Engineer: This site on an allophanate hydrolase C-terminal domain mixes loop prolines and leucines with aromatic rings, charges and exposed backbone. How does a small helical binder cover the greasy parts without stranding the polar ones?

The target is: MFQLAVAGAHLTGLPLNYQLTELGAKLVKTVRTAPVYKMYSLGPKPALIRQPEGTPGGSLELELWEMPIEKVGFFLRDGVKEPLGIGDVLLEEGSVVKGFIGEAYAVAAAPDITHHGGWRAYLAASQK

The starting 63-residue minibinder is: MRRRRLEGLSEDELYDAFVREMEEAGYSRAAAEEYADWFREESPSSLRYFRRSLESMLEVVDQ

Backbone model:
């Protein structure tokens, strides 16, 4: 099994969650990042960006999923698109998991939405 | 949980349902249309993508 932290459209109840479940992935739990990240809105999806040491960050809500290891290549091919990638994500309890991260160039003009605490909370605030 | 019957819907009906459910989830119409356009670009399986995405957001009921 391969563990993957998701931050946006792949969350439970959101429009690309089927890309996980169709590969036999299962939700493990909700997790939070260590307080060293910012989250930006790219419009349809968030970008999670690790902050340099000494720079303020927040703790962002993610979902941890586990997937059959033999399916990971299909997910990378079909479910991970520029300007996002997969990299190491530090969790609040000190562990590291693979998860969605954003390219720095993509957030230069993007709104900082870190204060909402996660993509689901951000969308809920947008429902008015 | 929101519930909906998806069986028998056309591509246009699935598109409209998808955009509506995206807006209910808090996405802008522009963001919803960006996902919908991507599904349509993925070839003859676009109906499958709309249905699968709606199934992620809804409780689907059979006929």
């Amino acid at each position: 099994m391969f563990q993957l932290a998701v931050a946006g459209a792949h969350l439970t109840g959101l429009p690309l969650n089927y890309q996980l479940t169709e590969l036999g992935a299962k939700l493990v739990k909700t997790v939070r990042t260590a307080p060293v990240y910012k989250m930006y809105s790219l419009g349809p999806k968030p970008a999670l960006i690790r902050q340099p040491e000494g720079t303020p960050g927040g703790s962002l809500e993610l979902e941890l999923w586990e997937m059959p290891i033999e399916k990971v290549g299909f997910f990378l091919r079909d479910g991970v698109k520029e300007p996002l990638g997969i990299g190491d994500v530090l969790l609040e309890e000190g562990s590291v998991v693979k998860g969605f991260i954003g390219e720095a160039y993509a957030v230069a003009a993007a709104p900082d939405i870190t204060h909402h605490g996660g993509w689901r909370a951000y969308l809920a605030a947008s429902q008015k | 949980m929101r519930r909906r019957r998806l069986e028998g819907l056309s591509e246009d009906e699935l598109y409209d349902a998808f955009v509506r459910e995206m807006e209910e989830a808090g996405y802008s119409r522009a963001a919803a249309e960006e996902y919908a356009d991507w599904f349509r670009e993925e070839s003859p399986s676009s109906l499958r993508y709309f249905r699968r995405s709606l199934e992620s957001m809804l409780e689907v009921v059979d006929q």

Analyst: All structures and binding outcomes here come from a prediction model, not from an assay. At the start, the binder's first helix and following loop meet target P15, W119 and L123. Its second helix lies against L16 and P44, and its third against the stretch from L14 to E22.

Engineer: Take E24D/A31M/R52N/S53H. Binder E24 hydrogen-bonds to target Q127 through backbone, and A31 touches P44. R52 pairs with E22, S53 bonds to the P15 backbone, and both touch Y18.

Analyst: The step is predicted to be severely damaging, with no reliable pose. Asparagine cannot keep the salt bridge and histidine may crowd the serine's spot, but the causes cannot be separated.

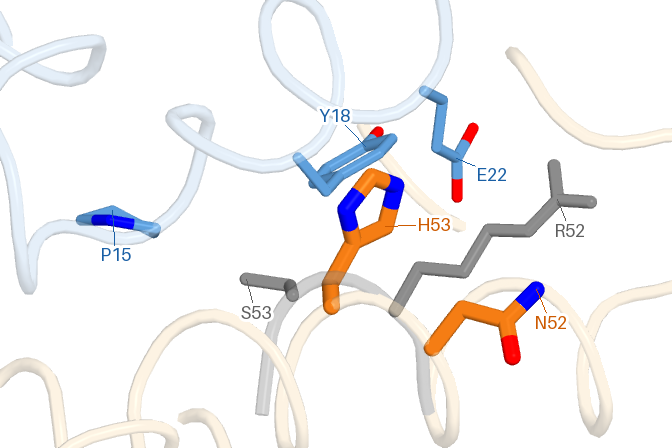
S53H and R52N overlaid on the earlier pose near target P15, Y18 and E22, with old side chains gray, new ones orange and target residues blue. Each close-up shows one of several predicted models, with close polar atoms joined by dashes; the text counts only contacts that most of the models share.

Engineer: And W38Q/E42Q? W38 rests on target L16 and K81, while E42 has no steady partner.

Analyst: That is predicted to be tolerated, without gain, so the start remains the current lead. Q38 only grazes K81. Binder Y35 picks up target P15, while S56 loses its bond to the Y18 backbone. The large indole seems dispensable.

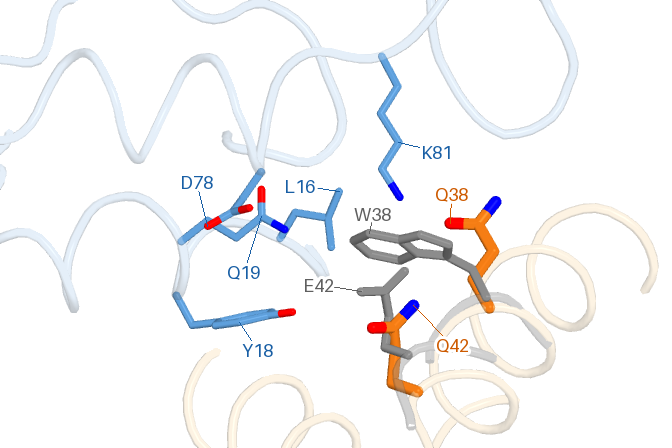
W38Q and E42Q near target L16, Y18 and K81.

Engineer: What about E34D/Y35F/S53D/S56A? E34 touches target P44, and Y35 contacts A9, L16 and P44. Y35, S53 and S56 bond to the backbone of P44, P15 and Y18, respectively.

Analyst: It is computed to be strongly unfavorable, and the binder finds no dependable placement. Those hydroxyls all disappear together, plausibly leaving target backbone unpaired.

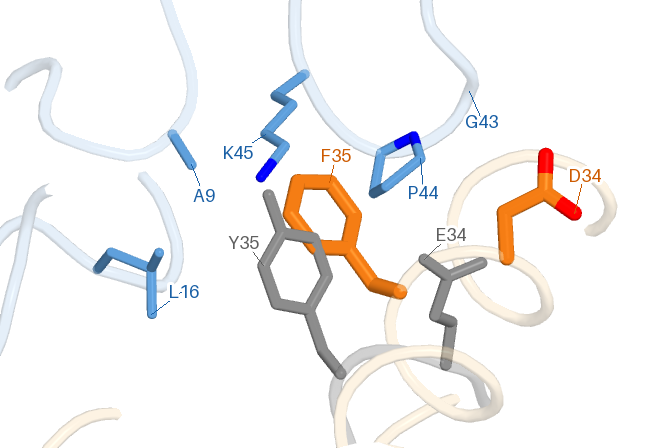
Y35F and E34D near target A9, L16 and P44.

Engineer: Consider E24Q/Y27F/Y35H/S56T. Alongside the contacts of E24, Y35 and S56, this involves Y27, which lies against target P15, P44, W119 and L123 and hydrogen-bonds to W119.

Analyst: Heavy damage is predicted, with the pose unresolved. Phenylalanine lacks tyrosine's hydroxyl and histidine is shorter, so two polar anchors may be disturbed at once.

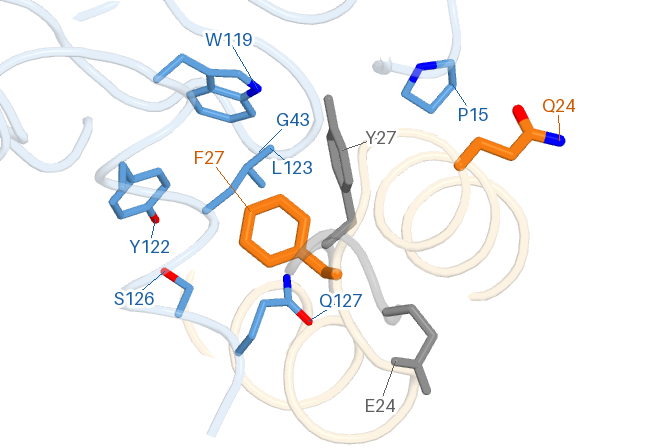
Y27F and E24Q near target P15, W119, L123 and Q127.

Engineer: How does E24R/Y35V/S46A/S56T fare? E24 meets target Q127, Y35 spans A9, L16 and P44, and S56 meets N17 and Y18. S46 has no lasting contact.

Analyst: It is computed to be unfavorable, though a pose survives. R24 keeps the backbone bond, V35 reaches only P44, and T56 shifts to target G13. Valine may be too small for the tyrosine's space, and the bonds to the P44 and Y18 backbone are gone.

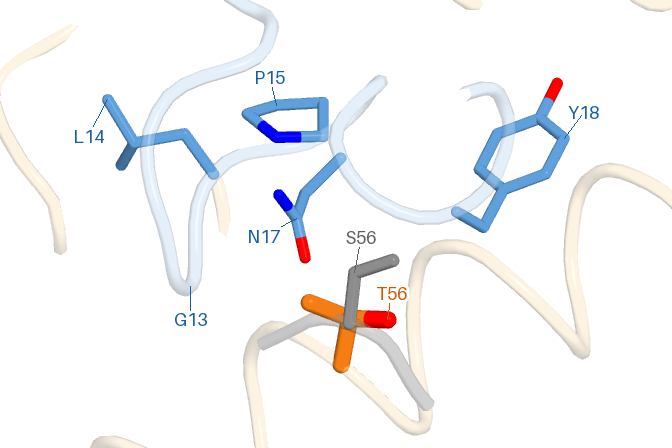
S56T near target G13, N17 and Y18.

Engineer: Now A31R/E34D/Y35R/W38Y, all in the second helix. The original residues face target P44, L16, A9 and K81.

Analyst: This is predicted to be very damaging, and no trustworthy complex emerges. Arginines are probably poor partners for a nonpolar patch flanked by target lysines.

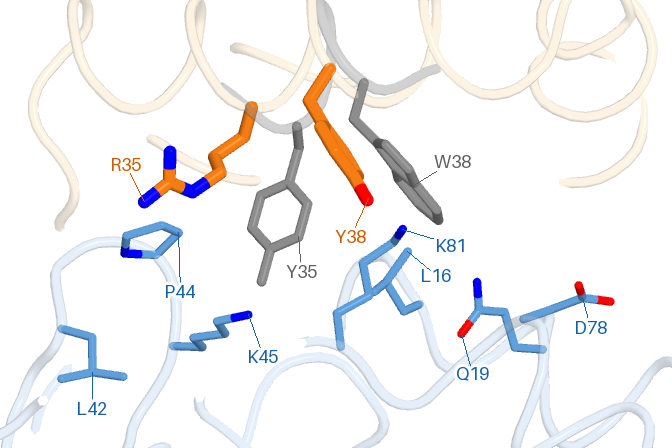
Y35R and W38Y overlaid on the earlier pose near target L16, P44, K45 and K81.

Engineer: What of Y27M/W38Y/F39Y/M57Y? Y27 bonds to target W119, W38 and F39 touch L16, and M57 covers L14 and P15.

Analyst: The combination is computed to be highly unfavorable, with uncertain placement. Methionine cannot reproduce the tyrosine's bond, and a rigid ring at 57 may fit poorly.

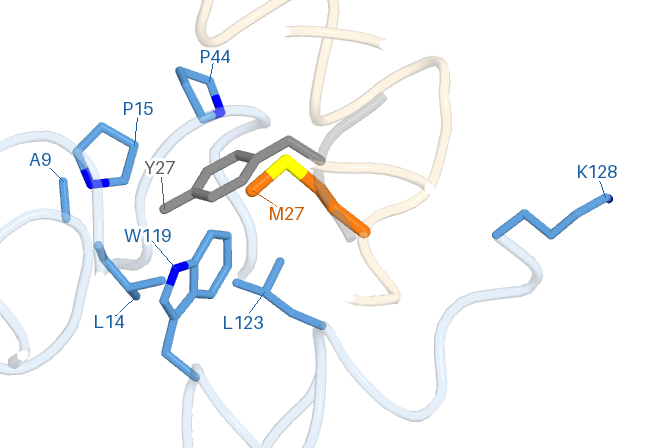
Y27M near target P15, W119 and L123.

Engineer: Take F18L/A25Y/Y27D/A31L. Binder F18 and Y27 share target P15, A31 touches P44, and A25 just brushes L14, L123 and Q127.

Analyst: Severe damage is predicted, without a credible pose. Aspartate puts a charge where a ring lay among hydrophobic residues, a likely cost, though the other substitutions may contribute.

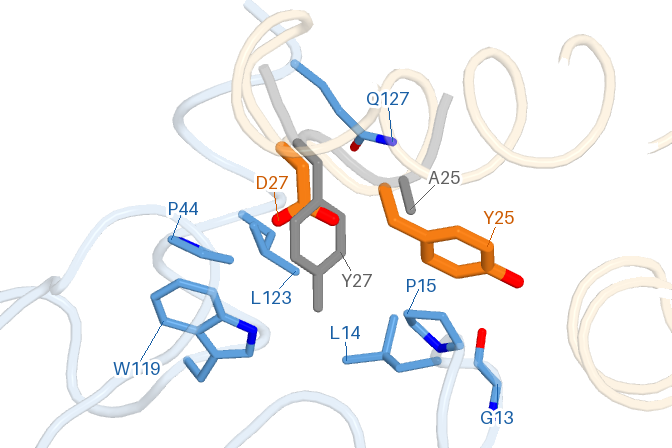
Y27D and A25Y overlaid on the earlier pose near target L14, P15, W119 and L123.

Engineer: And L9M/A25I/Y49A/S56I? Binder L9 has no steady target contact. A25 skims L14, L123 and Q127, Y49 skims Y18, and S56 touches N17 and bonds to the Y18 backbone.

Analyst: This is computed to be favorable and becomes the current lead. I25 packs against target L14 and L123 and makes a backbone bond to Q127. I56 covers G13, N17 and Y18, and A49 settles against Y18. Binder R48 now pairs with E22. Binder F39 moves from L16 to Y18, and Y27 leaves P44.

The isoleucines probably fill space that alanine and serine left open, outweighing the lost serine bond, although no substitution earns the credit alone.

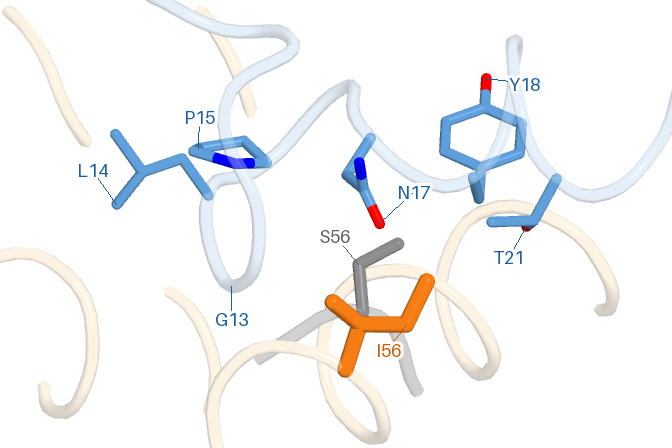
S56I near target G13, N17 and Y18.

Engineer: On that lead, what does W38Q/F39I do? W38 now only brushes target L16, Y18, Q19 and K81, and F39 rests on Y18.

Analyst: It is predicted to be advantageous, and the current lead takes both substitutions. Q38 lies against K81, I39 only grazes Y18, and binder E42 forms a salt bridge with K81. Binder F18 gains contact with P15 as Y35 loses it. Removing bulky rings may let polar residues approach the lysine. W38Q brought no gain when paired with E42Q, which would fit a role for that charge, but the background differed too.

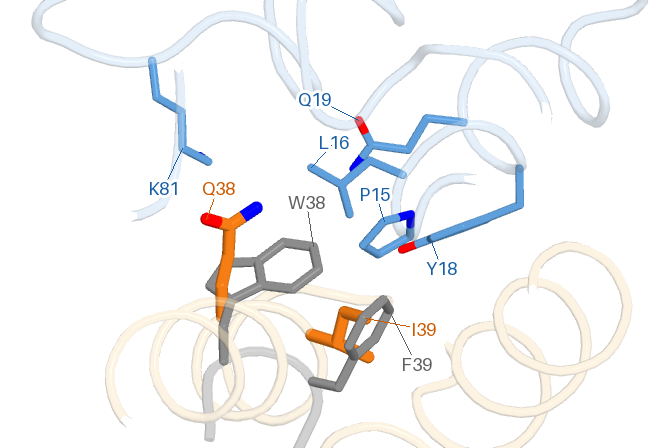
W38Q and F39I near target L16, Y18 and K81.

Engineer: Consider E24R/Y35I/S43G/A49Y. E24 bonds to target Q127, Y35 holds A9, L16 and P44, and A49 touches Y18. S43 has no regular partner.

Analyst: The step is predicted to be tolerated, leaving the current lead in place. I35 keeps L16 and P44 but loses A9 and the backbone bond, while Y49 still touches Y18. Binder Y27, A31 and E34 gain contacts around target G43 and P44, perhaps compensating for this and for the lost E42 salt bridge.

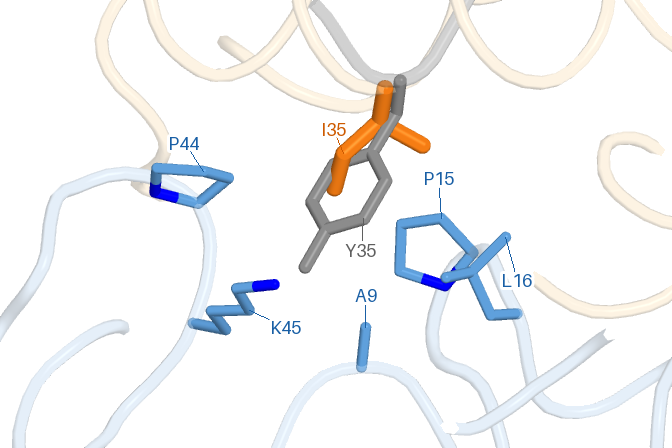
Y35I near target A9, L16 and P44.

Engineer: What about Y35I/S45R? The tyrosine has those same partners, and binder S45 is a loop residue without steady contact.

Analyst: It is computed to be neutral and is not kept. The same repacking around target P44 appears, and the E42 bridge goes. R45 sits near target R77, a like charge, with no evident net cost.

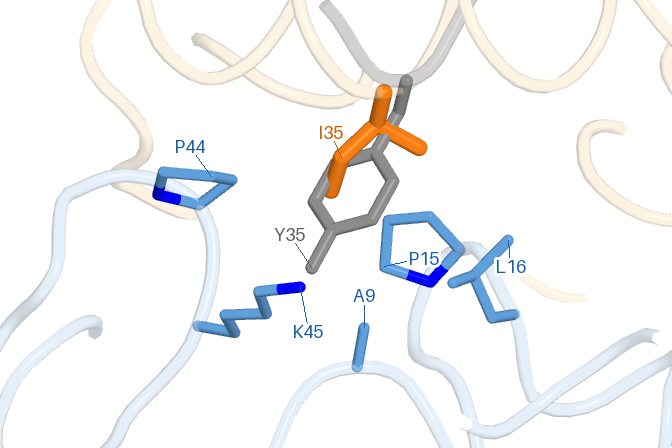
Y35I beside target L16, P44 and K45.

Engineer: How about Y27F/A31T/S53V/I56H? Y27 bonds to target W119 and touches P15 and L123. A31 meets P44, S53 bonds to the P15 backbone, and I56 covers G13, N17 and Y18.

Analyst: It is predicted to be badly damaging. F27 keeps W119 and L123 but loses the bond and P15. V53 loses its backbone bond, and H56 bonds to N17 but gives up G13 and Y18. Binder R48 also parts from E22. One new polar link apparently cannot repay these scattered losses.

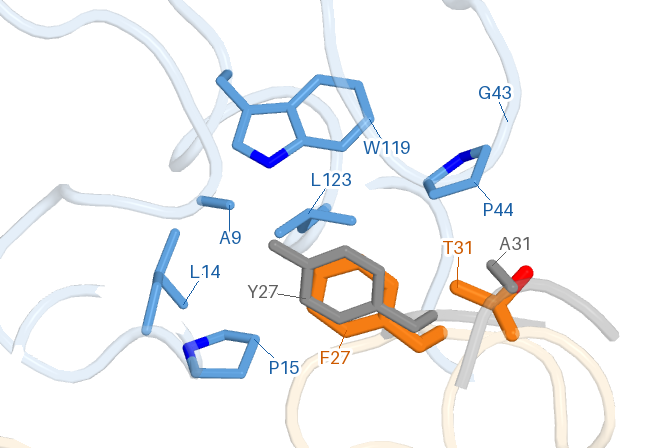
Y27F and A31T near target P15, P44, W119 and L123.

Engineer: And E24R/Y35I by themselves, at the contacts with target Q127 and with A9, L16 and P44?

Analyst: The pair is predicted to be tolerated, with no change of lead. R24 retains the backbone bond, which probably explains why reversing the charge matters little. I35 again holds L16 and P44 as its neighbors close in, though Q38 leaves K81. Nonpolar coverage seems able to stand in for this tyrosine.

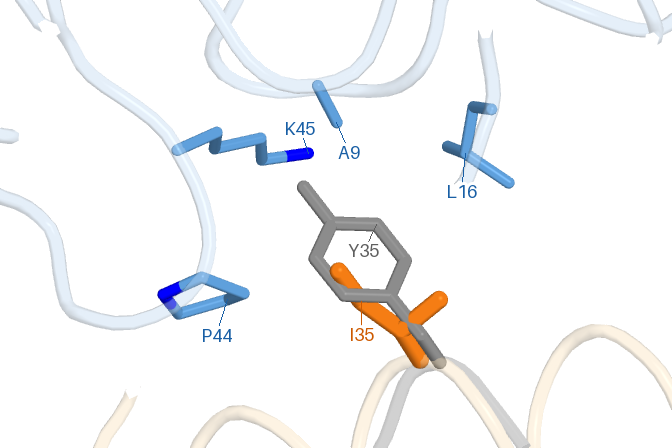
Y35I with target A9, L16, P44 and K45.

Engineer: Take E24D/E42F/A49V/R52T. E24 bonds to target Q127, E42 pairs with K81, and A49 and R52 lie on Y18.

Analyst: That is computed to be very unfavorable. D24 and V49 keep their contacts, but F42 has no partner, T52 hardly reaches Y18, and binder Q38 and S53 lose K81 and Y18, respectively. Since the E42 bridge has been lost before without harm, thinner coverage of Y18 may matter more.

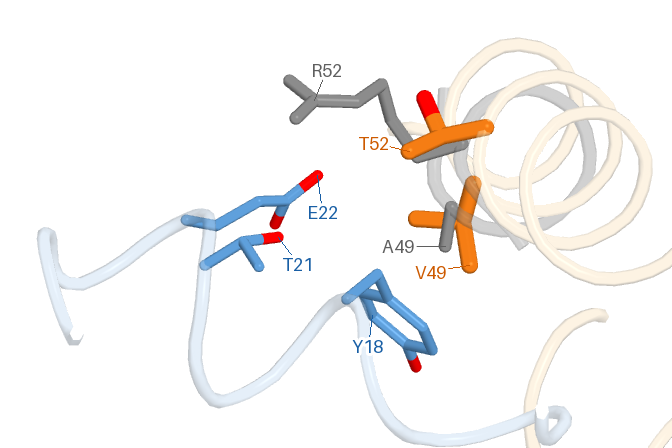
R52T and A49V near target Y18, T21 and E22.

Engineer: What does Y27T/E34Y/R52K/I56A do? Y27 contacts target P15, W119 and L123, and E34 skims P44. R52 touches Y18, and I56 covers G13, N17 and Y18.

Analyst: It is predicted to be seriously damaging. Y34 packs on P44 and bonds to K45, and K52 reaches Y18 and E22. But T27 and A56 scarcely meet the target, and binder I25 loses L14, L123 and Q127. Shrinking two well-packed side chains likely outweighs the gains.

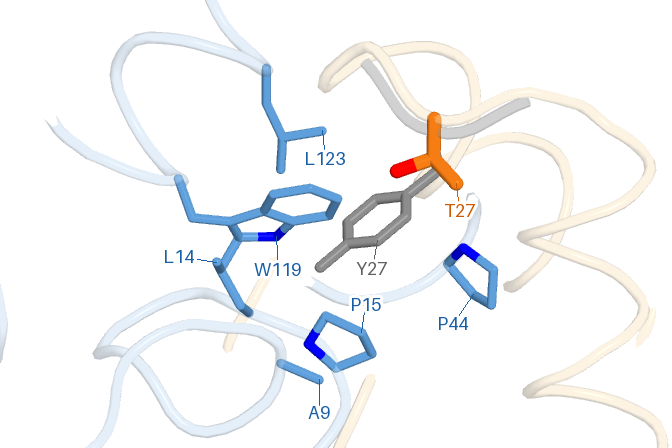
Y27T near target P15, W119 and L123.

Engineer: Consider Y35K/M57A. Y35 spans target A9, L16 and P44, and M57 rests on P15.

Analyst: The result is computed to be sharply unfavorable, with no reliable pose. Lysine brings charge to a nonpolar patch while alanine withdraws cover from the proline, and either could be responsible.

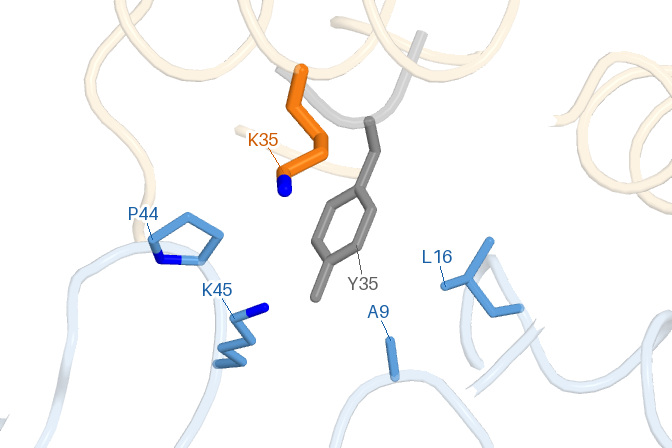
Y35K overlaid on the earlier pose near target L16, P44 and K45.

Engineer: And E42D/M57F, where E42 pairs with target K81 and M57 touches P15?

Analyst: Major damage is predicted. Yet D42 keeps the salt bridge and F57 touches G13, L14 and P15. The only loss elsewhere is between binder S53 and target Y18, so the contacts do not really explain it. A stiff ring might displace the third helix.

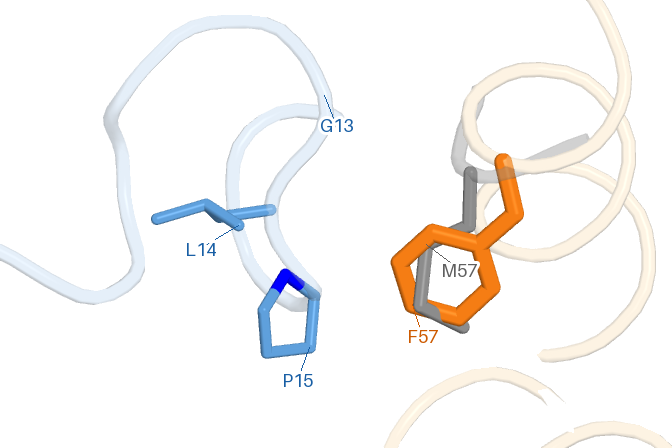
M57F near target G13, L14 and P15.

Engineer: What about Y35K/A49G? Y35 covers target A9, L16 and P44, and A49 meets Y18.

Analyst: It is computed to be strongly unfavorable, again without a dependable pose. Lysine at 35 is shared with the earlier pair, which points toward the charge, though glycine could also loosen the helix.

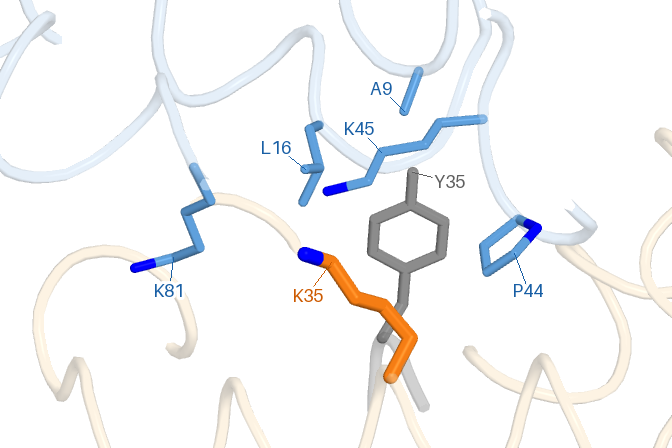
Y35K overlaid on the earlier pose near target A9, L16, P44 and K81.

Engineer: Which design comes out best overall?

Analyst: The one carrying L9M/A25I/W38Q/F39I/Y49A/S56I. It is predicted to be far better than the start, with a confidently modelled interface.

Its sequence is: MRRRRLEGMSEDELYDAFVREMEEIGYSRAAAEEYADQIREESPSSLRAFRRSLEIMLEVVDQ

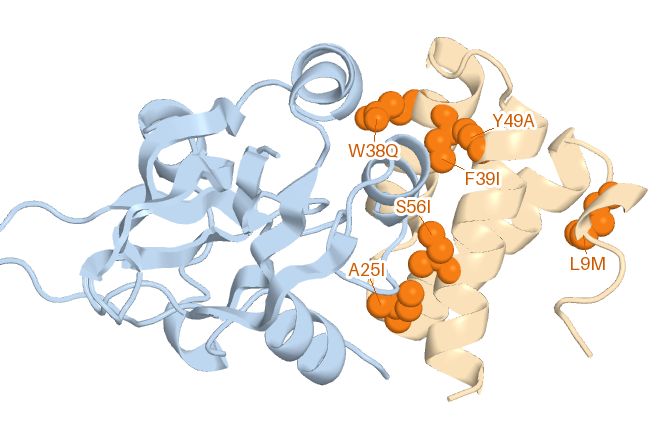
The whole final complex, with the target pale blue, the binder pale orange and side chains that differ from the start as orange spheres.

Engineer: So what does this target want from a binder?

Analyst: The predictions favor nonpolar cover around target P15 from binder F18, M22, Y27 and M57, with isoleucine at 25 against L14 and L123 and at 56 against G13, N17 and Y18. They favor keeping tyrosine at 27, bonded to W119, and serine at 53, bonded to the P15 backbone. Position 35 suits tyrosine or isoleucine across target L16 and P44.

At the rim, they favor a long side chain at 52 over target Y18, R48 opposite E22, and Q38 and E42 toward K81, with smaller isoleucine at 39. The K81 salt bridge looks optional, and position 24 accepts either charge.

They argue against positive charge at 35, replacing Y27 or S53, shrinking 56, and rings or alanine at 57. Every substitution came with others, so these are inferences from patterns across the steps.